Interviewer: The target is a methyltransferase small domain-containing protein from Triparma: MPKLSPSSYALQLSAASTLTKTLRCNLPTLSHFNYIDYSNFYEPSDDTFLMCDALSLDMPSHSPKRILELGSGSGCNIVHAACLCSPESCFALDVNPLAVEATLKTWEANEIEGVEFTVHRSDLLGKGTEAWWPSIDCVIFNPPYVPTPDEEVGGEGIEASWAGGEDGRRVIDRALPDIWKLLKVGGVLYMIVVDDNKPLELINKHSEEYGVEGSVLVRRQARNEFLSVLKMVKTR

The starting nanobody, numbered sequentially like the target, is: QLQLVESGGGLVQAGGSMRLSCAASRNSYFDSMGWHRQAPGKQRELVAKISTYGILYADSVKGRFTISRDNTKNTVYLQMNSLKVEDTAVYYCAARRRRSLEDYWGQGTQVTVSS

Designer: All structures and binding effects here are computed estimates, and none has been tested experimentally.

Interviewer: What does R98H/E102D do?

Designer: In the binder's CDR3, Arg98 forms salt bridges with target Asp46 and Glu225, while Glu102 sits near the target's like-charged Glu159. Predicted affinity falls sharply, and no reliable pose emerges. Mostly neutral histidine probably cannot sustain those bridges, though the two substitutions aren't separated.

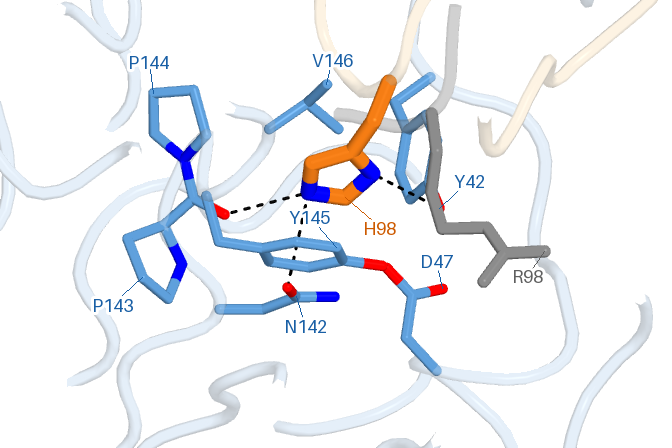
R98H, old side chain in gray and new in orange, with target residues including Tyr42, Asp47 and Tyr145 in blue. In every panel, a dashed line is a polar contact in that particular model; only those that persist from model to model count as bonds in the text.

Interviewer: And R26E/Y53F?

Designer: Binder Arg26, in CDR1, pairs with target Glu152; Tyr53, in CDR2, rests against target Tyr38, Glu43 and Phe49. This candidate is expected to be a far weaker binder. Its placement is uncertain, but charge reversal could turn attraction to Glu152 into repulsion.

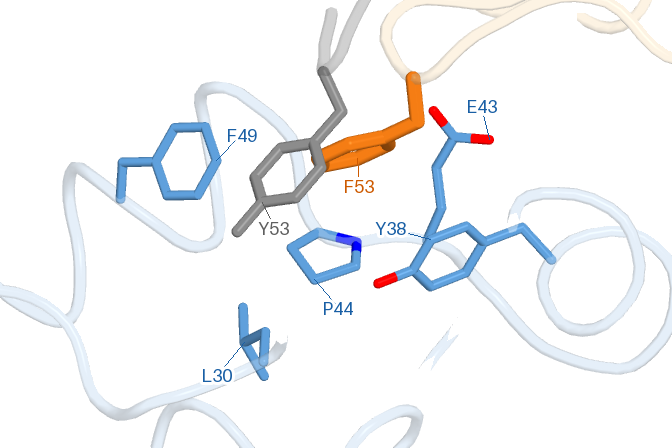
Y53F beside target Tyr38, Glu43 and Phe49.

Interviewer: What about L56F/R96Y?

Designer: Binder Leu56 touches target Tyr35, and binder Arg96 hydrogen-bonds to the backbone of target Ser39. The pair is computed to be strongly unfavorable. There is no dependable pose, though tyrosine may fail to reproduce arginine's backbone bond.

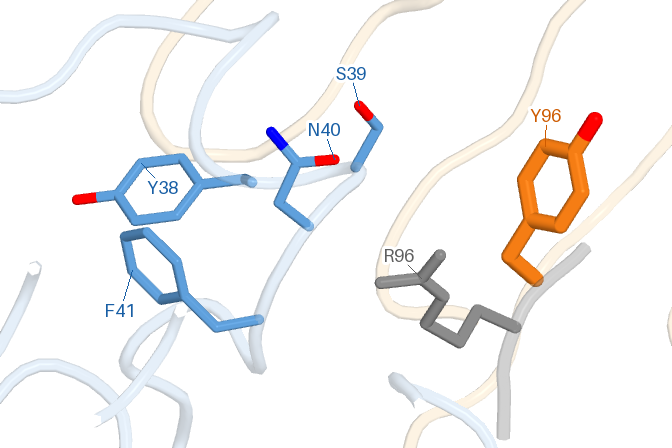
R96Y near target Tyr38, Ser39 and Asn40.

Interviewer: How does S28Y/E102L fare?

Designer: Binder Ser28 grazes target Val146, and binder Glu102 lies near target Glu159. Predicted affinity is essentially unchanged, so the start remains the incumbent. The tyrosine hydrogen-bonds to target Glu152, and the leucine meets target Val153 and Glu159. However, the pose shifts and binder Tyr29 loses several contacts, perhaps cancelling the gains.

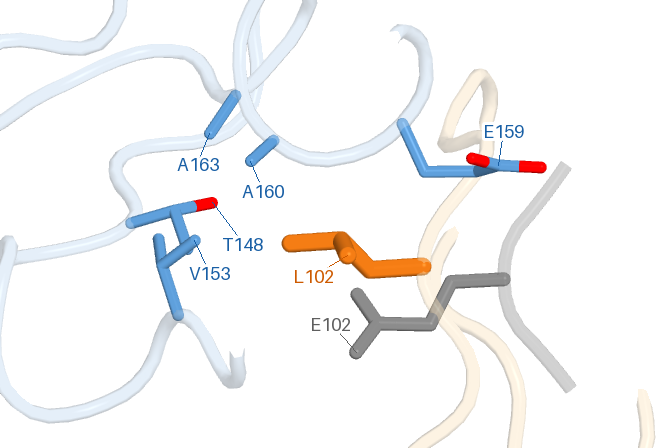
E102L beside target Val153 and Glu159.

Interviewer: What happens with S51N/R98L?

Designer: Binder Ser51 hydrogen-bonds to target Glu43; binder Arg98, besides its salt bridges, lies against target Tyr42, Asp47 and Tyr145. The candidate underperforms badly in silico, with no convincing pose. Leucine cannot pair with acids, again suggesting that the charge at 98 matters.

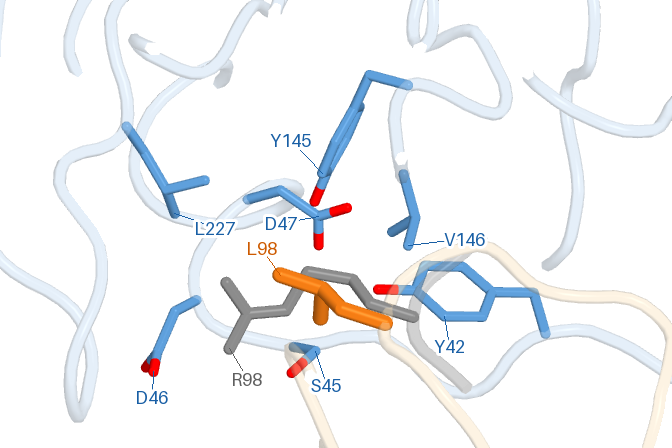
R98L among target Tyr42, Asp46, Asp47 and Tyr145.

Interviewer: And Y29L/R99Y?

Designer: Binder Tyr29 contacts target Val146, Pro147, Val194 and Glu225 and hydrogen-bonds to Asp196. Binder Arg99 lies along target Tyr42 and Asn142 through Tyr145, bonding to the Gly71 and Asn142 backbones. The candidate is predicted to bind far more weakly. Its geometry is unresolved, but leucine lacks the hydroxyl, and tyrosine probably cannot replace arginine's multiple hydrogen-bond donors.

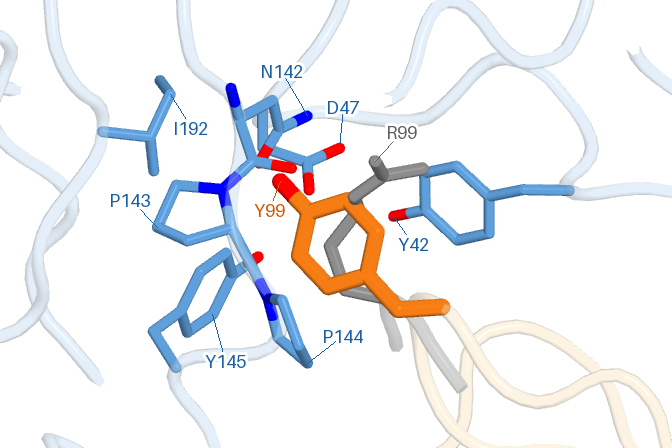
R99Y, overlaid on the earlier pose, near target Tyr42, Asn142 and Tyr145.

Interviewer: What does S28P/D31P change?

Designer: Both sit in CDR1. Ser28 makes little contact, whereas Asp31 hydrogen-bonds to target Tyr42 and Ser45 and pairs with Arg223. Predicted affinity falls. No clear pose results; the prolines may distort the loop as well as removing polar contacts.

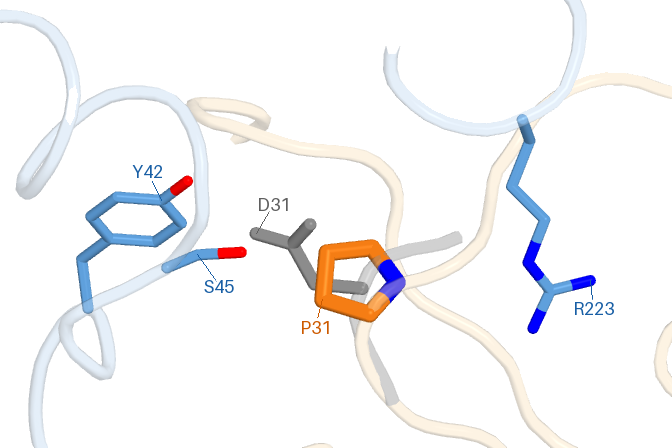
D31P beside target Tyr42, Ser45 and Arg223.

Interviewer: How about R97Q/R99S?

Designer: Binder Arg97 forms a salt bridge with target Glu152, while binder Arg99 reaches the loop around target Asn142. This is computed to be highly unfavorable. Without a trustworthy pose, I can only infer that serine is too short or that the lost charges matter.

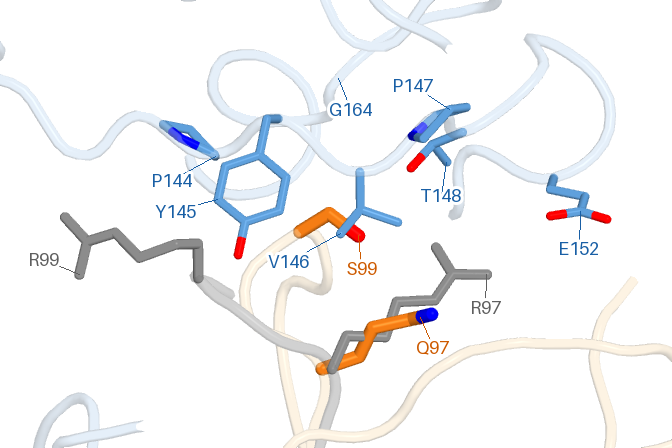
R97Q/R99S, overlaid on the earlier pose, near target Tyr145, Val146 and Glu152.

Interviewer: And Y29W/L101V?

Designer: Binder Tyr29 occupies the patch around target Val194, and binder Leu101 brushes target Asn96. The candidate is expected to be a weaker binder. Its placement is unclear, but tryptophan may be too bulky and lacks the hydroxyl suited to target Asp196.

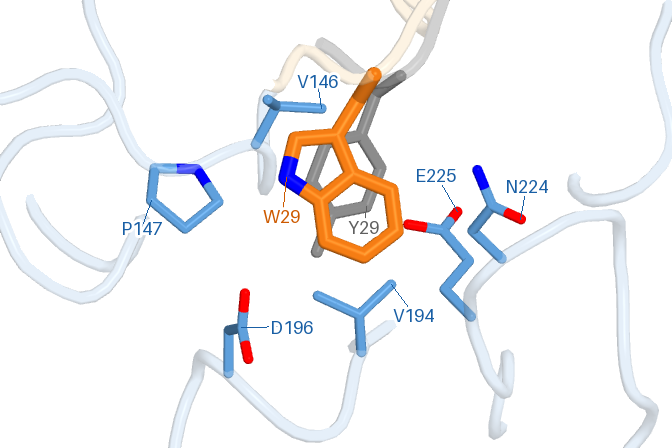
Y29W among target Pro147, Val194 and Asp196.

Interviewer: What does R26G do alone?

Designer: It removes the binder side chain that pairs with target Glu152. Predicted affinity drops steeply, leaving no credible pose. This isolates Arg26 as important, although glycine's flexibility could contribute alongside the lost salt bridge.

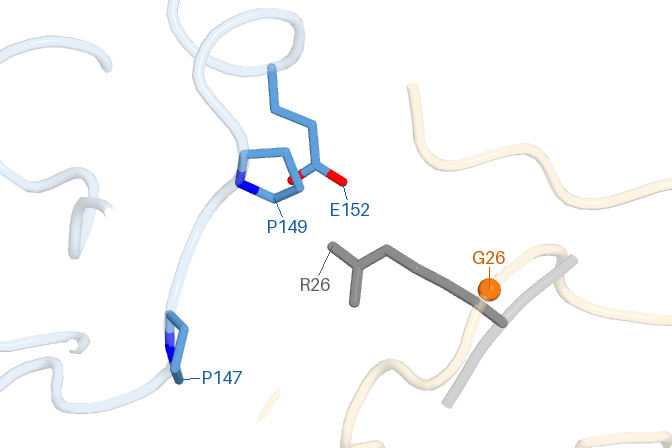
R26G near target Pro147, Pro149 and Glu152.

Interviewer: And T52S?

Designer: Thr52, in CDR2, hydrogen-bonds to target Ser45 and Arg223. The candidate is predicted to bind more tightly and becomes the incumbent. Serine still touches Ser45 and bonds to target Asp46 and Arg223, while binder Asp31 loses contact with target Tyr42. Dropping the methyl group may let the hydroxyl turn toward Asp46.

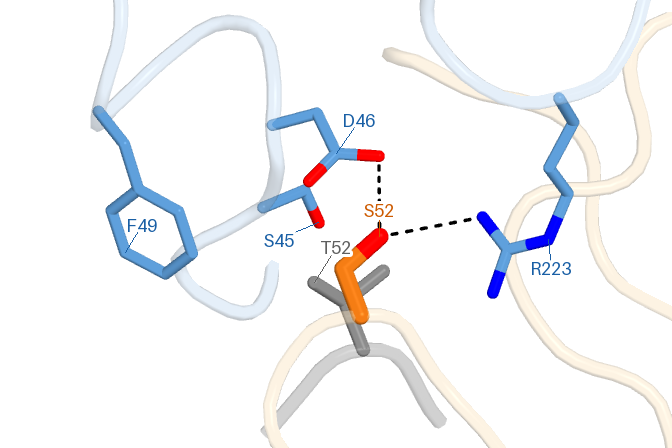
T52S beside target Ser45, Asp46 and Arg223.

Interviewer: On that background, what about R26K/R99P?

Designer: Binder Arg26 pairs with target Glu152, and binder Arg99 now also bonds through its backbone to target Tyr42. The candidate underperforms severely in silico. No pose is reliable, but proline lacks both arginine's reach and a backbone NH, making it the likelier cause.

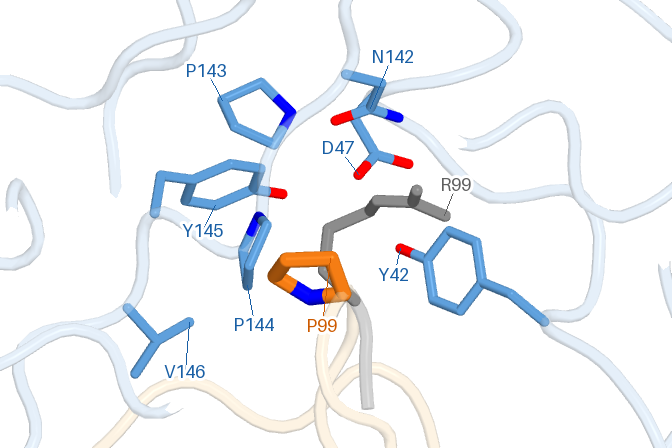
R99P, overlaid on the earlier pose, near target Tyr42, Asn142 and Tyr145.

Interviewer: How does Y53L/L56Y compare?

Designer: In the incumbent, Tyr53 contacts target Leu30, Tyr38 and Phe49, and binder Leu56 meets target Tyr35. Predicted affinity rises, and both substitutions carry forward. Leu53 nestles against target Tyr38, Glu43, Pro44 and Phe49, while the new tyrosine keeps the Tyr35 contact. Leucine may fit this largely aromatic patch better, or the ring at 56 may offer broader packing.

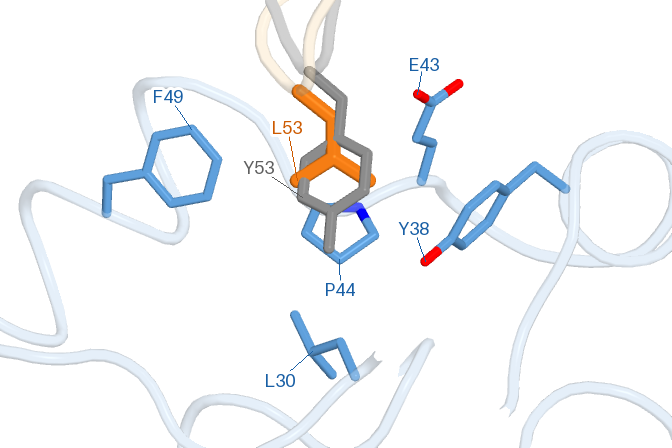
Y53L among target Tyr38, Pro44 and Phe49.

Interviewer: And R98K/S100Y?

Designer: Binder Arg98 bridges target Asp46 and Glu225 and hydrogen-bonds to Ser45 and the Ala222 backbone; binder Ser100 skims target Tyr42. The change is computed to be unfavorable. Lysine keeps only target Tyr145 and Glu225, while tyrosine reaches target Val146 and the Trp162 backbone. Positive charge alone seems insufficient at 98, though the tyrosine could also cost something.

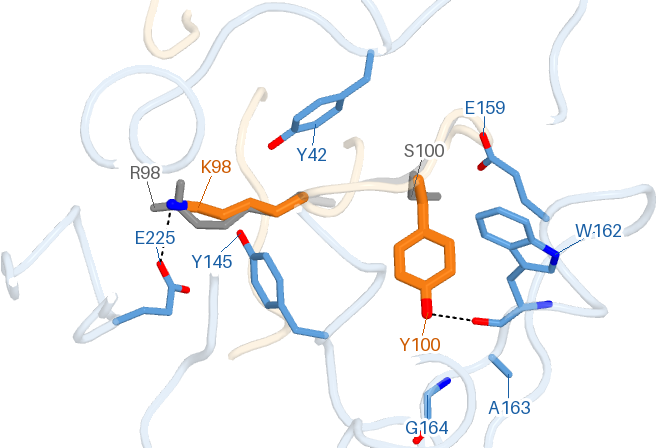
R98K/S100Y near target Tyr145, Trp162 and Glu225.

Interviewer: What about S52W/Y56I?

Designer: Binder Ser52 now hydrogen-bonds to target Ser45 and Asp46, and binder Tyr56 leans on target Tyr35. This candidate is predicted to bind more weakly. Tryptophan presses against target Ser45, Asp46 and Phe49 without those bonds, and isoleucine still touches Tyr35. Losing either the small hydroxyl at 52 or the ring at 56 could explain it.

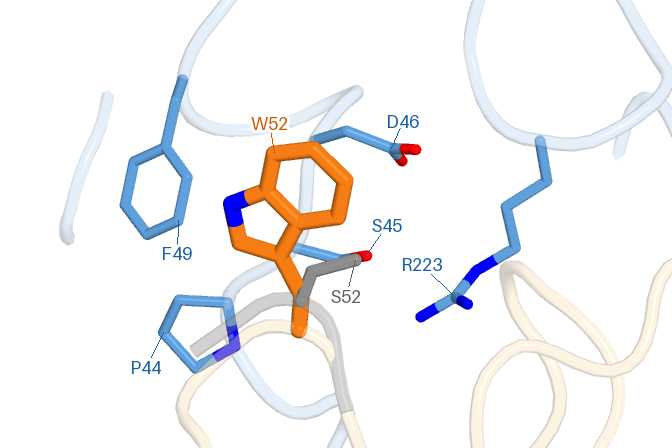
S52W beside target Ser45, Asp46 and Phe49.

Interviewer: And S52T/R96S?

Designer: Binder Ser52 makes those same bonds, while binder Arg96 bonds to the backbone of target Tyr38. Predicted affinity falls a long way, with no settled pose. Threonine is accommodated in the starting design, so shortening residue 96 probably accounts for more of the loss.

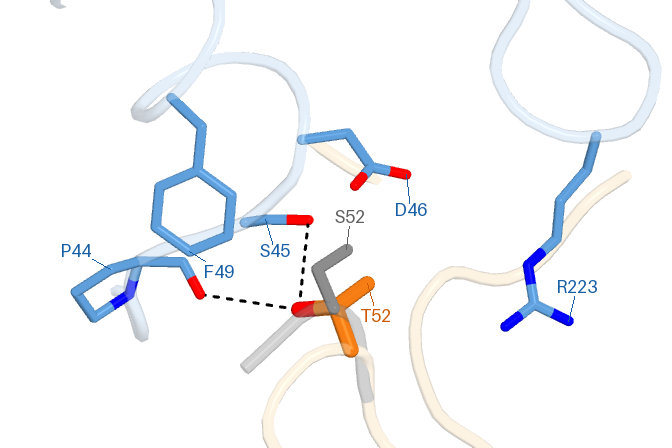
S52T near target Ser45, Asp46 and Arg223.

Interviewer: What does N27T/G54M do?

Designer: Binder Asn27 lightly touches target Asn224 and Glu225, and binder Gly54 has no consistent contact. The candidate outperforms the incumbent in silico and replaces it. Thr27 stays peripheral, Met54 packs against target Tyr35 and Tyr38, and binder Tyr56 gains a hydrogen bond to Tyr35. The added nonpolar contact plausibly helps, even though binder Arg98 loses its bridge to target Asp46, but neither substitution is assessed alone.

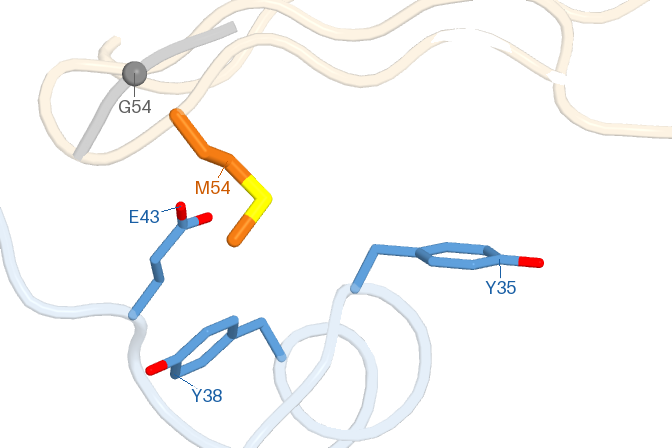
G54M beside target Tyr35, Tyr38 and Glu43.

Interviewer: Which candidate ranks highest overall?

Designer: The one carrying N27T/T52S/Y53L/G54M/L56Y, predicted to bind far more tightly than the start: QLQLVESGGGLVQAGGSMRLSCAASRTSYFDSMGWHRQAPGKQRELVAKISSLMIYYADSVKGRFTISRDNTKNTVYLQMNSLKVEDTAVYYCAARRRRSLEDYWGQGTQVTVSS

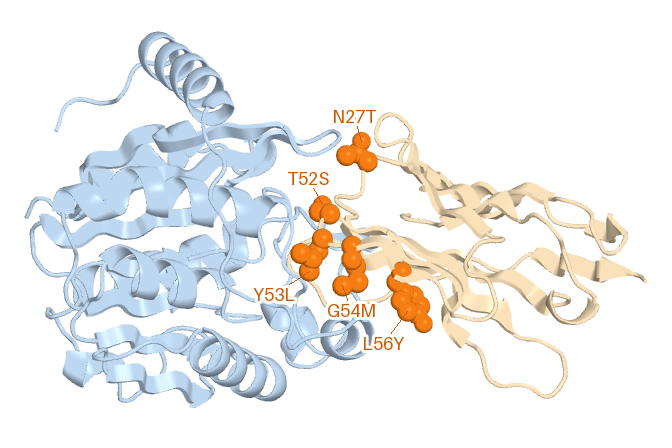
The final complex, target pale blue and binder pale orange, with side chains differing from the start as orange spheres.

Interviewer: So what does this target want from a binder?

Designer: The predictions favor arginines in CDR3: Arg96 for the target backbone at Tyr38 and Ser39, Arg98 for target Glu225 and Tyr145, and Arg99 for the target backbone at Gly71 and Asn142. In CDR1, they favor keeping Tyr29, for packing and its bond to target Asp196, and Asp31, for target Ser45. Binder Arg26 also appears worth keeping, although the final contacts don't explain why.

In CDR2, they favor a small hydroxyl at 52 beside target Asp46, with Leu53, Met54 and Tyr56 covering the target's aromatic patch of Tyr35, Tyr38 and Phe49. They disfavor replacing those arginines, putting proline in the contact loops, or placing tryptophan at 29 or 52. Most of these preferences rest on paired substitutions; only positions 26 and 52 are isolated.